Mutational analysis of a minibinder against the molybdopterin synthase sulfur carrier subunit

The target was the molybdopterin synthase sulfur carrier subunit from Calditrichota.

Target sequence: MKVKLKFFAQLKEAARCSEKEVEMAAGARVADLARLLGEQFPEIDKYLNTVSFAVDNEYATPETPLHEGCEVALIPPISGG

Starting binder sequence: SDPAKARRIVDLLRENPEHRAVAAVLRAQARSARHLARYVEAFDRENGGFFSPELMERVRAVVQ

Modelled complex:
Amino acid sequence: MKVKLKFFAQLKEAARCSEKEVEMAAGARVADLARLLGEQFPEIDKYLNTVSFAVDNEYATPETPLHEGCEVALIPPISGG
Amino acid sequence: SDPAKARRIVDLLRENPEHRAVAAVLRAQARSARHLARYVEAFDRENGGFFSPELMERVRAVVQ
Repeated sequence: MKVKLKFFAQLKEAARCSEKEVEMAAGARVADLARLLGEQFPEIDKYLNTVSFAVDNEYATPETPLHEGCEVALIPPISGG
Repeated sequence: SDPAKARRIVDLLRENPEHRAVAAVLRAQARSARHLARYVEAFDRENGGFFSPELMERVRAVVQ
């Protein structure tokens, strides 16, 4: 299952790219993707506890299922509130 | 009304397809239209002018 990642702001800098494709097992969820990213991209692992995810431009939770060809945006938190 | 104002802000952001994921995340975190407008401004500021000045003016106008 192919998943398209989109990195924003300091994640784009840390990952050294704005987009990347990753392969996920069938039935994977956002939580599984977050774990894989921490393993494959050590330079962004420290951000993964605070980023928000969107799947196909919709806010996602750790339980949100992924699907073939979906786009997952990683959006860092804002400092103000 | 506040839900209508929040929706209007989201609609303004969604006019550019590249803003749609950010719009969804900021909307999910905001508790009011005014809170959402502040989040949009903070994201823009912290990201070197991510949104256009014209868009930011329109967003501010929604909540005055």

All structures and effects were computed rather than measured, with each effect resting on a structure prediction model's assessment of the interface.

In round 1, A24N/R38K reduced predicted binding relative to the starting binder, which remained the parent. In binder helix 2, A24 had rested against target E58, whereas N24 hydrogen-bonded to the backbone of target N57. In helix 3, K38 lost the marginal contact of R38 with target G81. The new hydrogen bond evidently did not offset the cost of the pair.

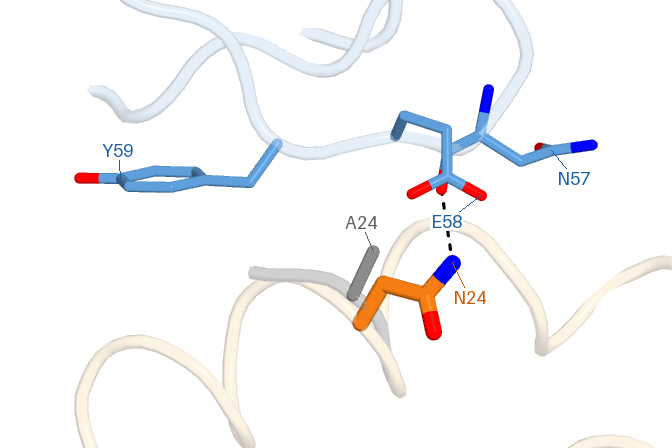
A24N beside target N57, E58 and Y59, with the old side chain in gray, the new one in orange and target residues in blue. The close-ups each come from a single predicted structure, whose polar contacts are dashed; the description keeps to bonds found in a majority of the models.

In round 2, R38L/Y39A in helix 3 was predicted to be neutral and was not retained. L38 had no consistent contact with the target, and A39 only grazed target I78, against which the tyrosine had packed. The aromatic ring at position 39 therefore appeared dispensable.

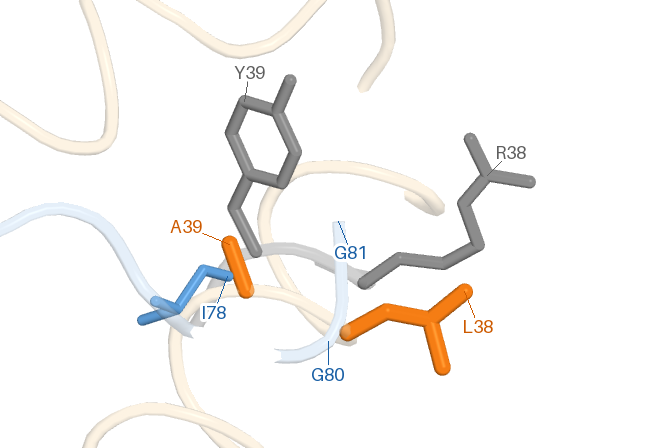
R38L/Y39A near target I78, G80 and G81.

Round 3 introduced F43I/E46N, also in helix 3, which was predicted to be deleterious and was discarded. Binder F43 had packed against target I78, while E46 had lain against target I78 and S79 and hydrogen-bonded to the serine's side chain and backbone. I43 merely brushed target A9, and N46 made no stable contact, suggesting that the smaller side chains could not reach the target's C-terminal tail.

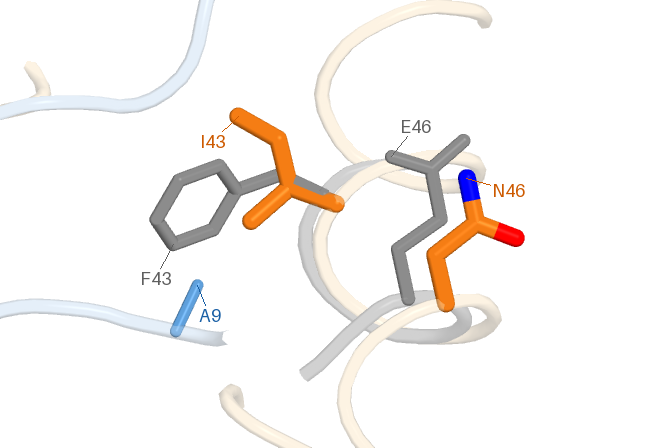
F43I/E46N near target A9, with the parent superimposed on the new pose.

In round 4, V25L/F43M was predicted to strongly destabilize the complex, and the parent was kept. Binder V25 in helix 2 had sat against target S52 and I75, and F43 against target I78. The mutant could not be placed reliably, so its contacts were unknown. Both mutations preserved hydrophobic character, which suggested that shape mattered at one or both sites.

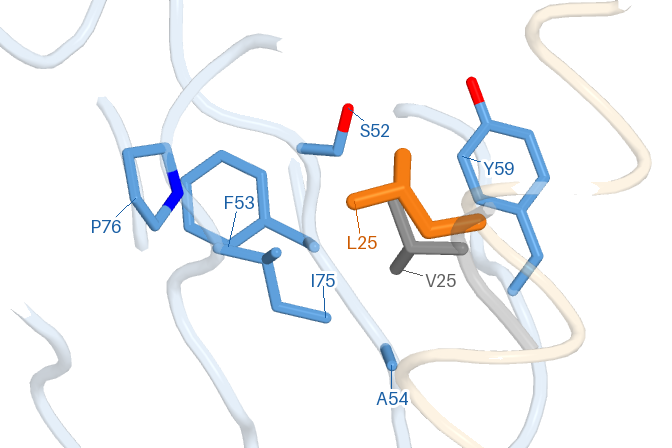
V25L among target S52, A54, Y59 and I75.

In round 5, A6V/Y39R improved predicted binding and became the parent. Position 6 in helix 1 had no persistent target contact as either residue, and R39 packed against target I78 as the tyrosine had. Binder F43 gained contact with target P76, while binder Q29 lost its hydrogen bond to target S52. Arginine offers an aliphatic stem and a charged tip, which may suit a tail that combines an isoleucine with exposed backbone, although its effect was not separated from that of A6V.

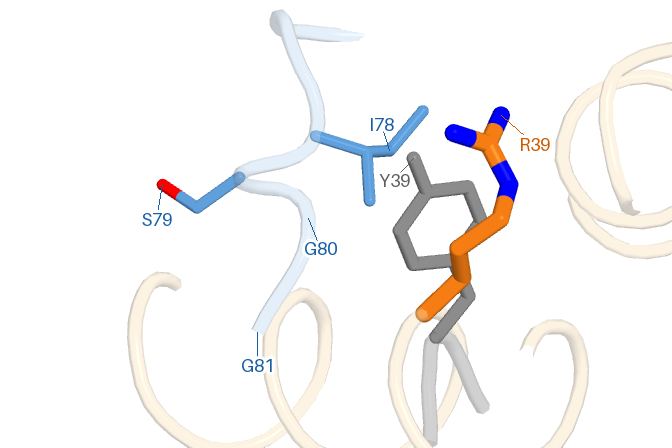
Y39R alongside target I78, S79, G80 and G81.

Round 6 tested L26F/R39A, which was predicted to destabilize the complex and was dropped. In helix 2, F26 kept the leucine's contact with target I78 and added target I75, and A39 still touched I78. Binder V25 and Q29 also gained contacts, but binder F43 lost its packing against both isoleucines. The new ring may have competed with F43 for the same surface, and removal of the arginine may also have contributed.

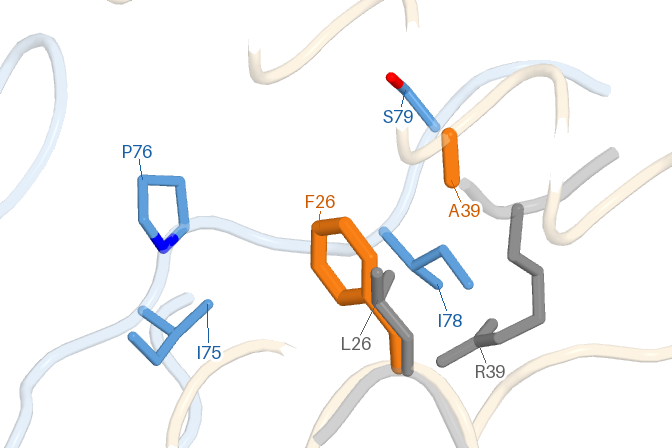
L26F/R39A near target I75, P76, I78 and S79.

With R39D/E46D in round 7, predicted binding was greatly reduced, and the parent stood. D39 still packed against target I78, but D46 only skimmed that residue and lacked the glutamate's hydrogen bond to target S79. Binder F43 also lost contact with target P76. Aspartate retains the charge of glutamate but is a methylene shorter, so reach probably mattered at position 46, though the charge reversal at position 39 could also have been costly.

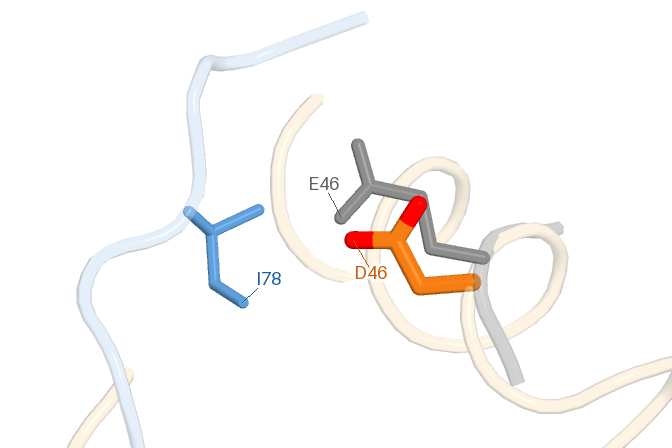
E46D near target I78, with the parent superimposed on the new pose.

In round 8, Q29E/F50I was predicted to be strongly deleterious and was rejected. Binder Q29 in helix 2 had hydrogen-bonded to target Y59, which E29 scarcely contacted. In the loop after helix 3, F50 had packed against target F8, whereas I50 made no lasting contact. Loss of the amide's hydrogen bond, of the aromatic pairing or of both could account for the effect.

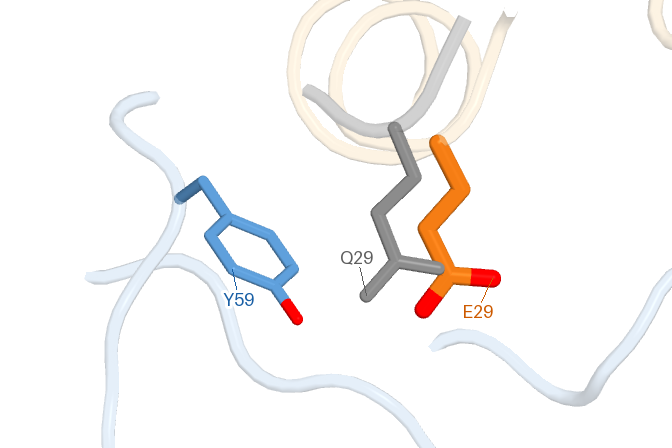
Q29E beside target Y59.

In round 9, V22L/E46W sharply reduced predicted binding and was not kept. Binder V22 in helix 2 had bridged target F8 and I75, but L22 reached only I75. W46 lay against target S79 without the glutamate's hydrogen bond, and binder F43 lost contact with target I75. Added hydrophobic bulk seemed a poor substitute for a compact fit and a hydrogen-bond acceptor.

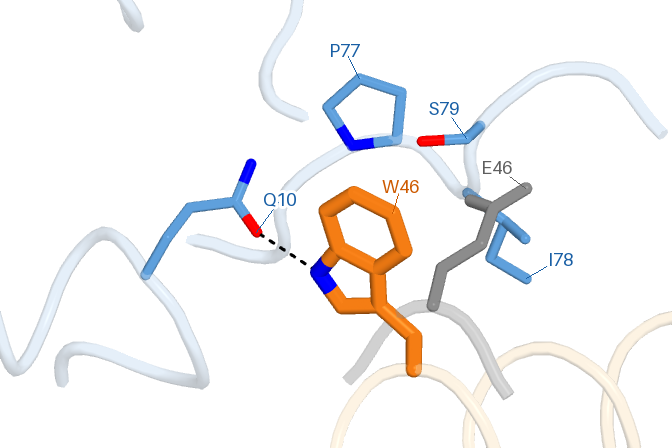
E46W near target Q10, P77, I78 and S79.

Round 10 combined R20F/A21V in helix 2, which was predicted to greatly destabilize the complex and was set aside. In the parent, R20 packed against target N57, and the backbone of A21 hydrogen-bonded to the same residue. No dependable binding mode emerged for the mutant. A branched side chain at position 21 might have obstructed this close approach, and phenylalanine might have suited the polar site poorly.

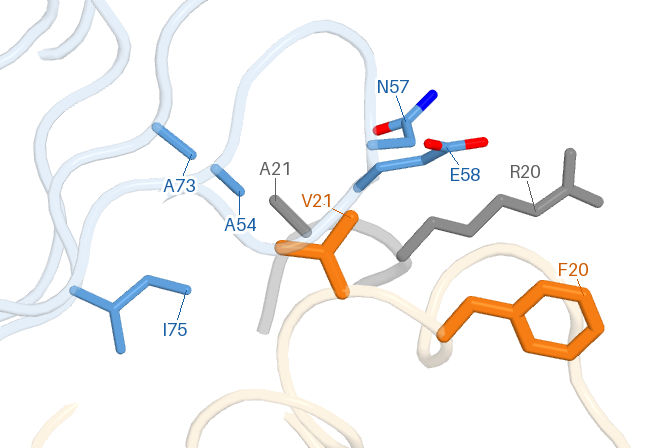
R20F/A21V near target A54, N57, E58, A73 and I75.

In round 11, K5R/D44S was predicted to be beneficial and was carried forward as the new parent. Neither position 5 in helix 1 nor position 44 in helix 3 consistently touched the target before or after mutation. Binder R39, however, gained a hydrogen bond to the backbone of target G81. Any effect of the two mutations was presumably indirect, and the contacts did not reveal how it arose.

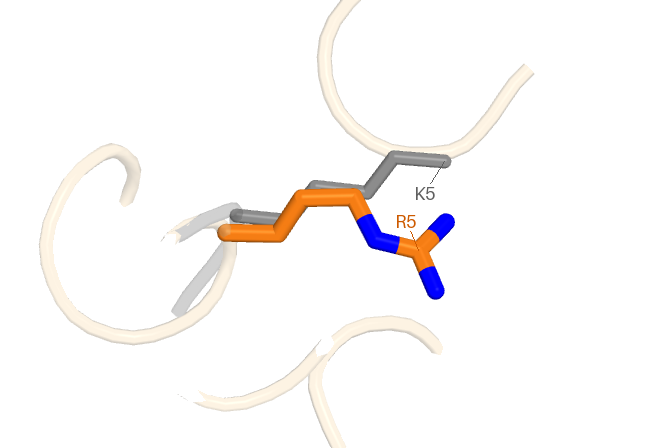
K5R, with no target residue close enough to be drawn.

In round 12, A42D/F43Y reduced predicted binding and left the parent in place. D42 largely lost the alanine's contact with target I78. Binder F43 had spanned target I75, P76 and I78, but Y43 retained only I78. Binder R39 also lost its hydrogen bond to target G81, and binder N47 and F50 ceased to pack against target A9 and F8, respectively. Both mutations placed polar groups against a nonpolar patch, which may have shifted helix 3 and the loop beyond it.

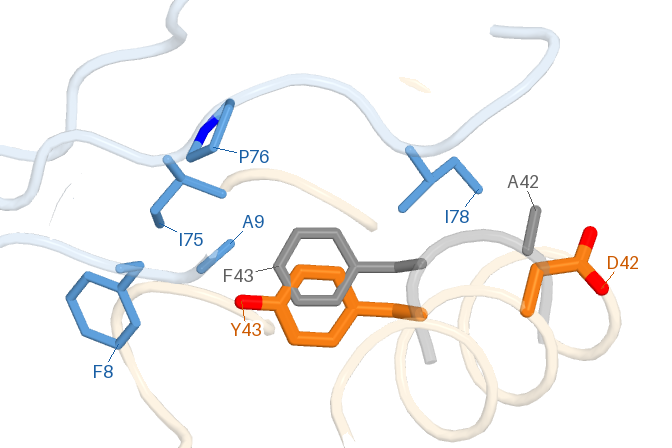
A42D/F43Y among target F8, A9, I75, P76 and I78.

Q29L/A42M, in round 13, was predicted to be highly deleterious and was discarded. L29 still packed against target Y59, but its side chain could not form the glutamine's hydrogen bond. M42 traded the alanine's packing against target I78 for a glancing contact with target S79, and binder E46 also lost I78. The result was consistent with a preference for an amide at position 29, without isolating it.

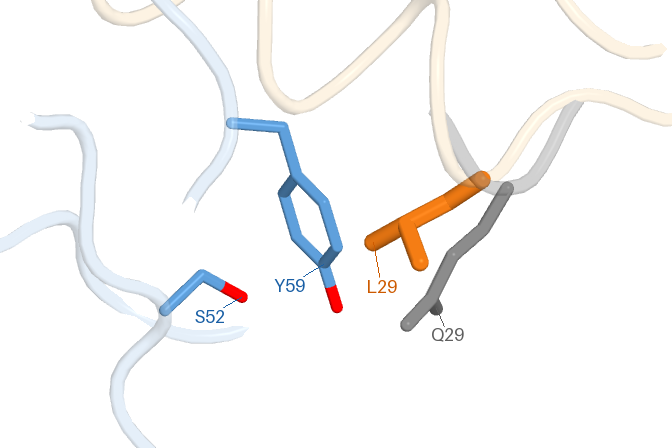
Q29L near target S52 and Y59.

In round 14, A21N/A24H greatly reduced predicted binding and was not adopted. The parent's alanines had sat at a target loop, with the A21 backbone bonded to target N57 and A24 against target E58. The mutant's position on the target was too uncertain for contacts to be assigned. As in round 10, larger side chains may have held helix 2 away from this loop.

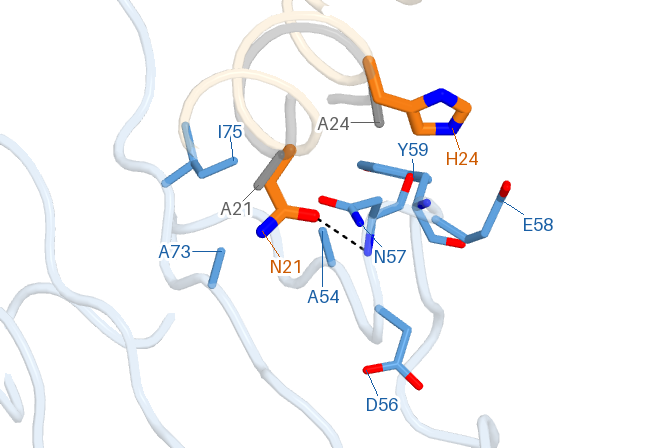
A21N/A24H beside target D56, N57, E58 and Y59.

Round 15 tested A24N/A42G, which was predicted to strongly destabilize the complex and was dropped. N24 again exchanged packing against target E58 for a hydrogen bond to the backbone of target N57, while binder A21 lost its own bond to N57. G42, lacking a side chain, no longer held target I78, and binder R39 lost its bond to target G81. The asparagine may have disturbed the seating of helix 2, and glycine may additionally have loosened helix 3.

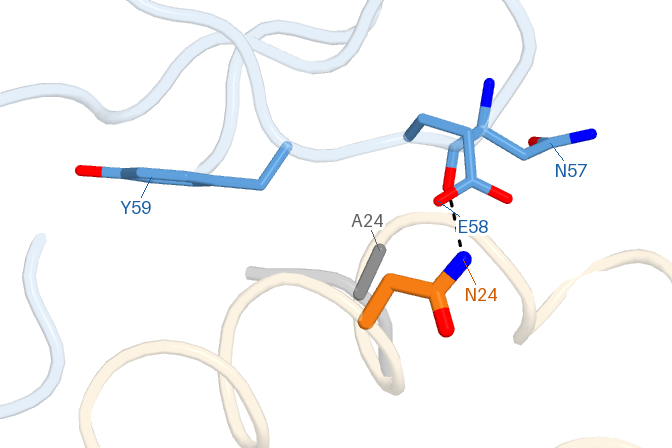
A24N beside target N57, E58 and Y59.

With R39I/N47Q in round 16, predicted binding was much reduced, so the parent was retained. I39 packed against target I78 but lost the arginine's packing and hydrogen bonding with target G81, and binder A42 lost contact with I78. In the binder loop, Q47 touched target A9 as the asparagine had. The contacts thus pointed toward position 39, although a cost from the longer amide could not be excluded.

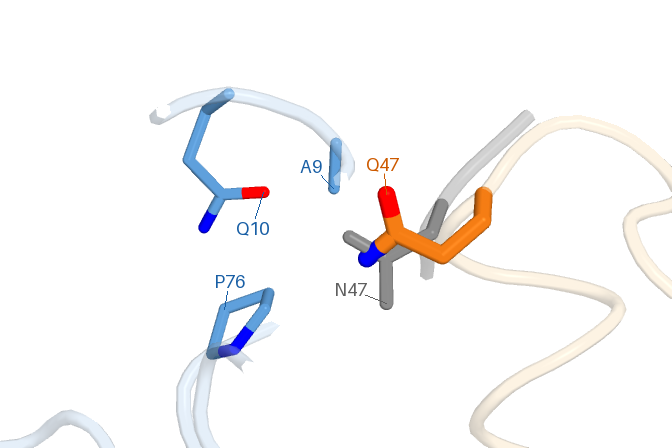
N47Q near target A9, Q10 and P76.

In round 17, V22W/A42F was predicted to be severely deleterious and was rejected. Binder V22 had fitted against target F8 and I75, and A42 against target I78, but the mutant yielded no trustworthy arrangement. Taken with round 9, this suggested limited room at position 22, although the phenylalanine may have shared responsibility.

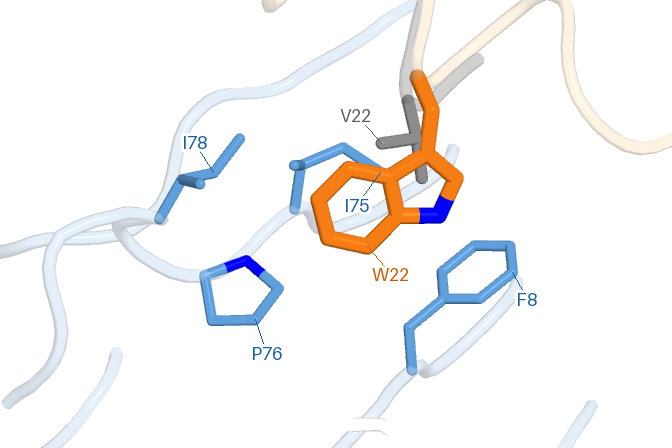
V22W among target F8, I75, P76 and I78.

In round 18, E18D/A42K left predicted binding essentially unchanged and was not carried forward. Position 18 in helix 2 made only slight contact with target F8 as either acid. K42 kept the packing against target I78, extended it to target S79 and hydrogen-bonded to the S79 backbone, while binder E46 lost contact with I78. Position 42 could therefore accommodate a long, flexible side chain with a polar tip, perhaps because gains and losses balanced.

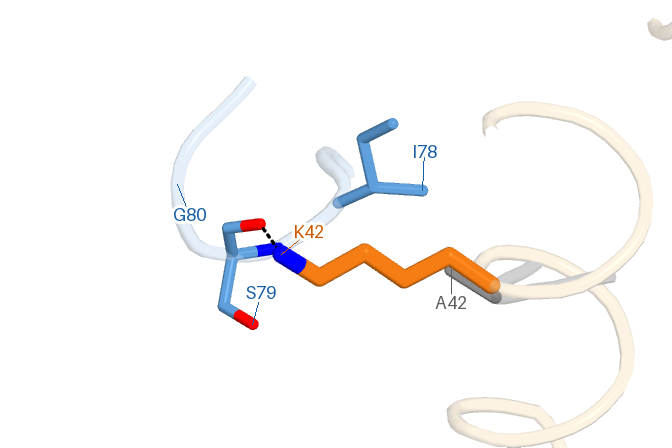
A42K alongside target I78, S79 and G80.

The best design was the parent established in round 11, carrying K5R/A6V/Y39R/D44S. Its predicted binding was greatly improved over that of the starting binder, and its interface was modelled with confidence.

Final binder sequence: SDPARVRRIVDLLRENPEHRAVAAVLRAQARSARHLARRVEAFSRENGGFFSPELMERVRAVVQ

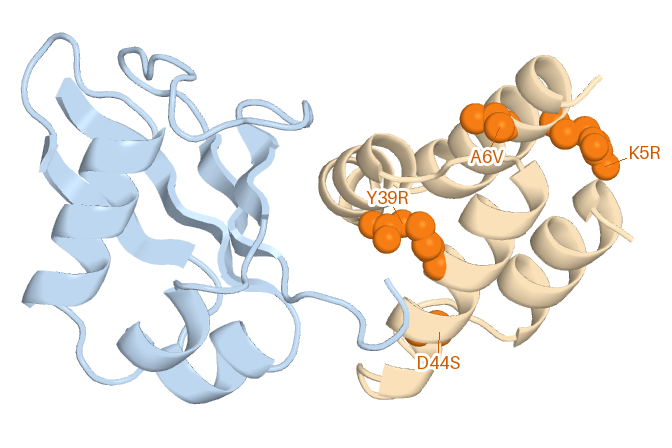
The final complex, with the target in pale blue, the binder in pale orange and the K5R/A6V/Y39R/D44S side chains as orange spheres.

Overall, the predictions favored a binder that covered target F8, I75, P76 and I78 with closely fitting nonpolar groups and made hydrogen bonds around them. On helix 2, they favored valines at positions 22 and 25 against target I75, and small residues at positions 21 and 24 beside target N57 and E58. These were flanked by binder R20 on target N57, and by the untested A28 and the amide of Q29 on target Y59. Along the target's tail, they favored an arginine at binder position 39 that reached target G81, alanine or lysine at 42, phenylalanine at 43 and a glutamate at 46 long enough to bond to target S79. Binder H35, also untested, bonded to the backbone of target G81, while binder N47 and F50 covered target A9 and F8.

The predictions disfavored designs that enlarged binder positions 21, 22, 24 or 25, replaced F43 or F50, or gave up the hydrogen-bonding side chains of Q29, R39 or E46. Because mutations were always made in pairs, these preferences remained inferences for any single position. New contacts made at the expense of existing ones brought no predicted gain, and the favored designs preserved the hydrophobic core of the interface while extending the binder's hold on the target's tail.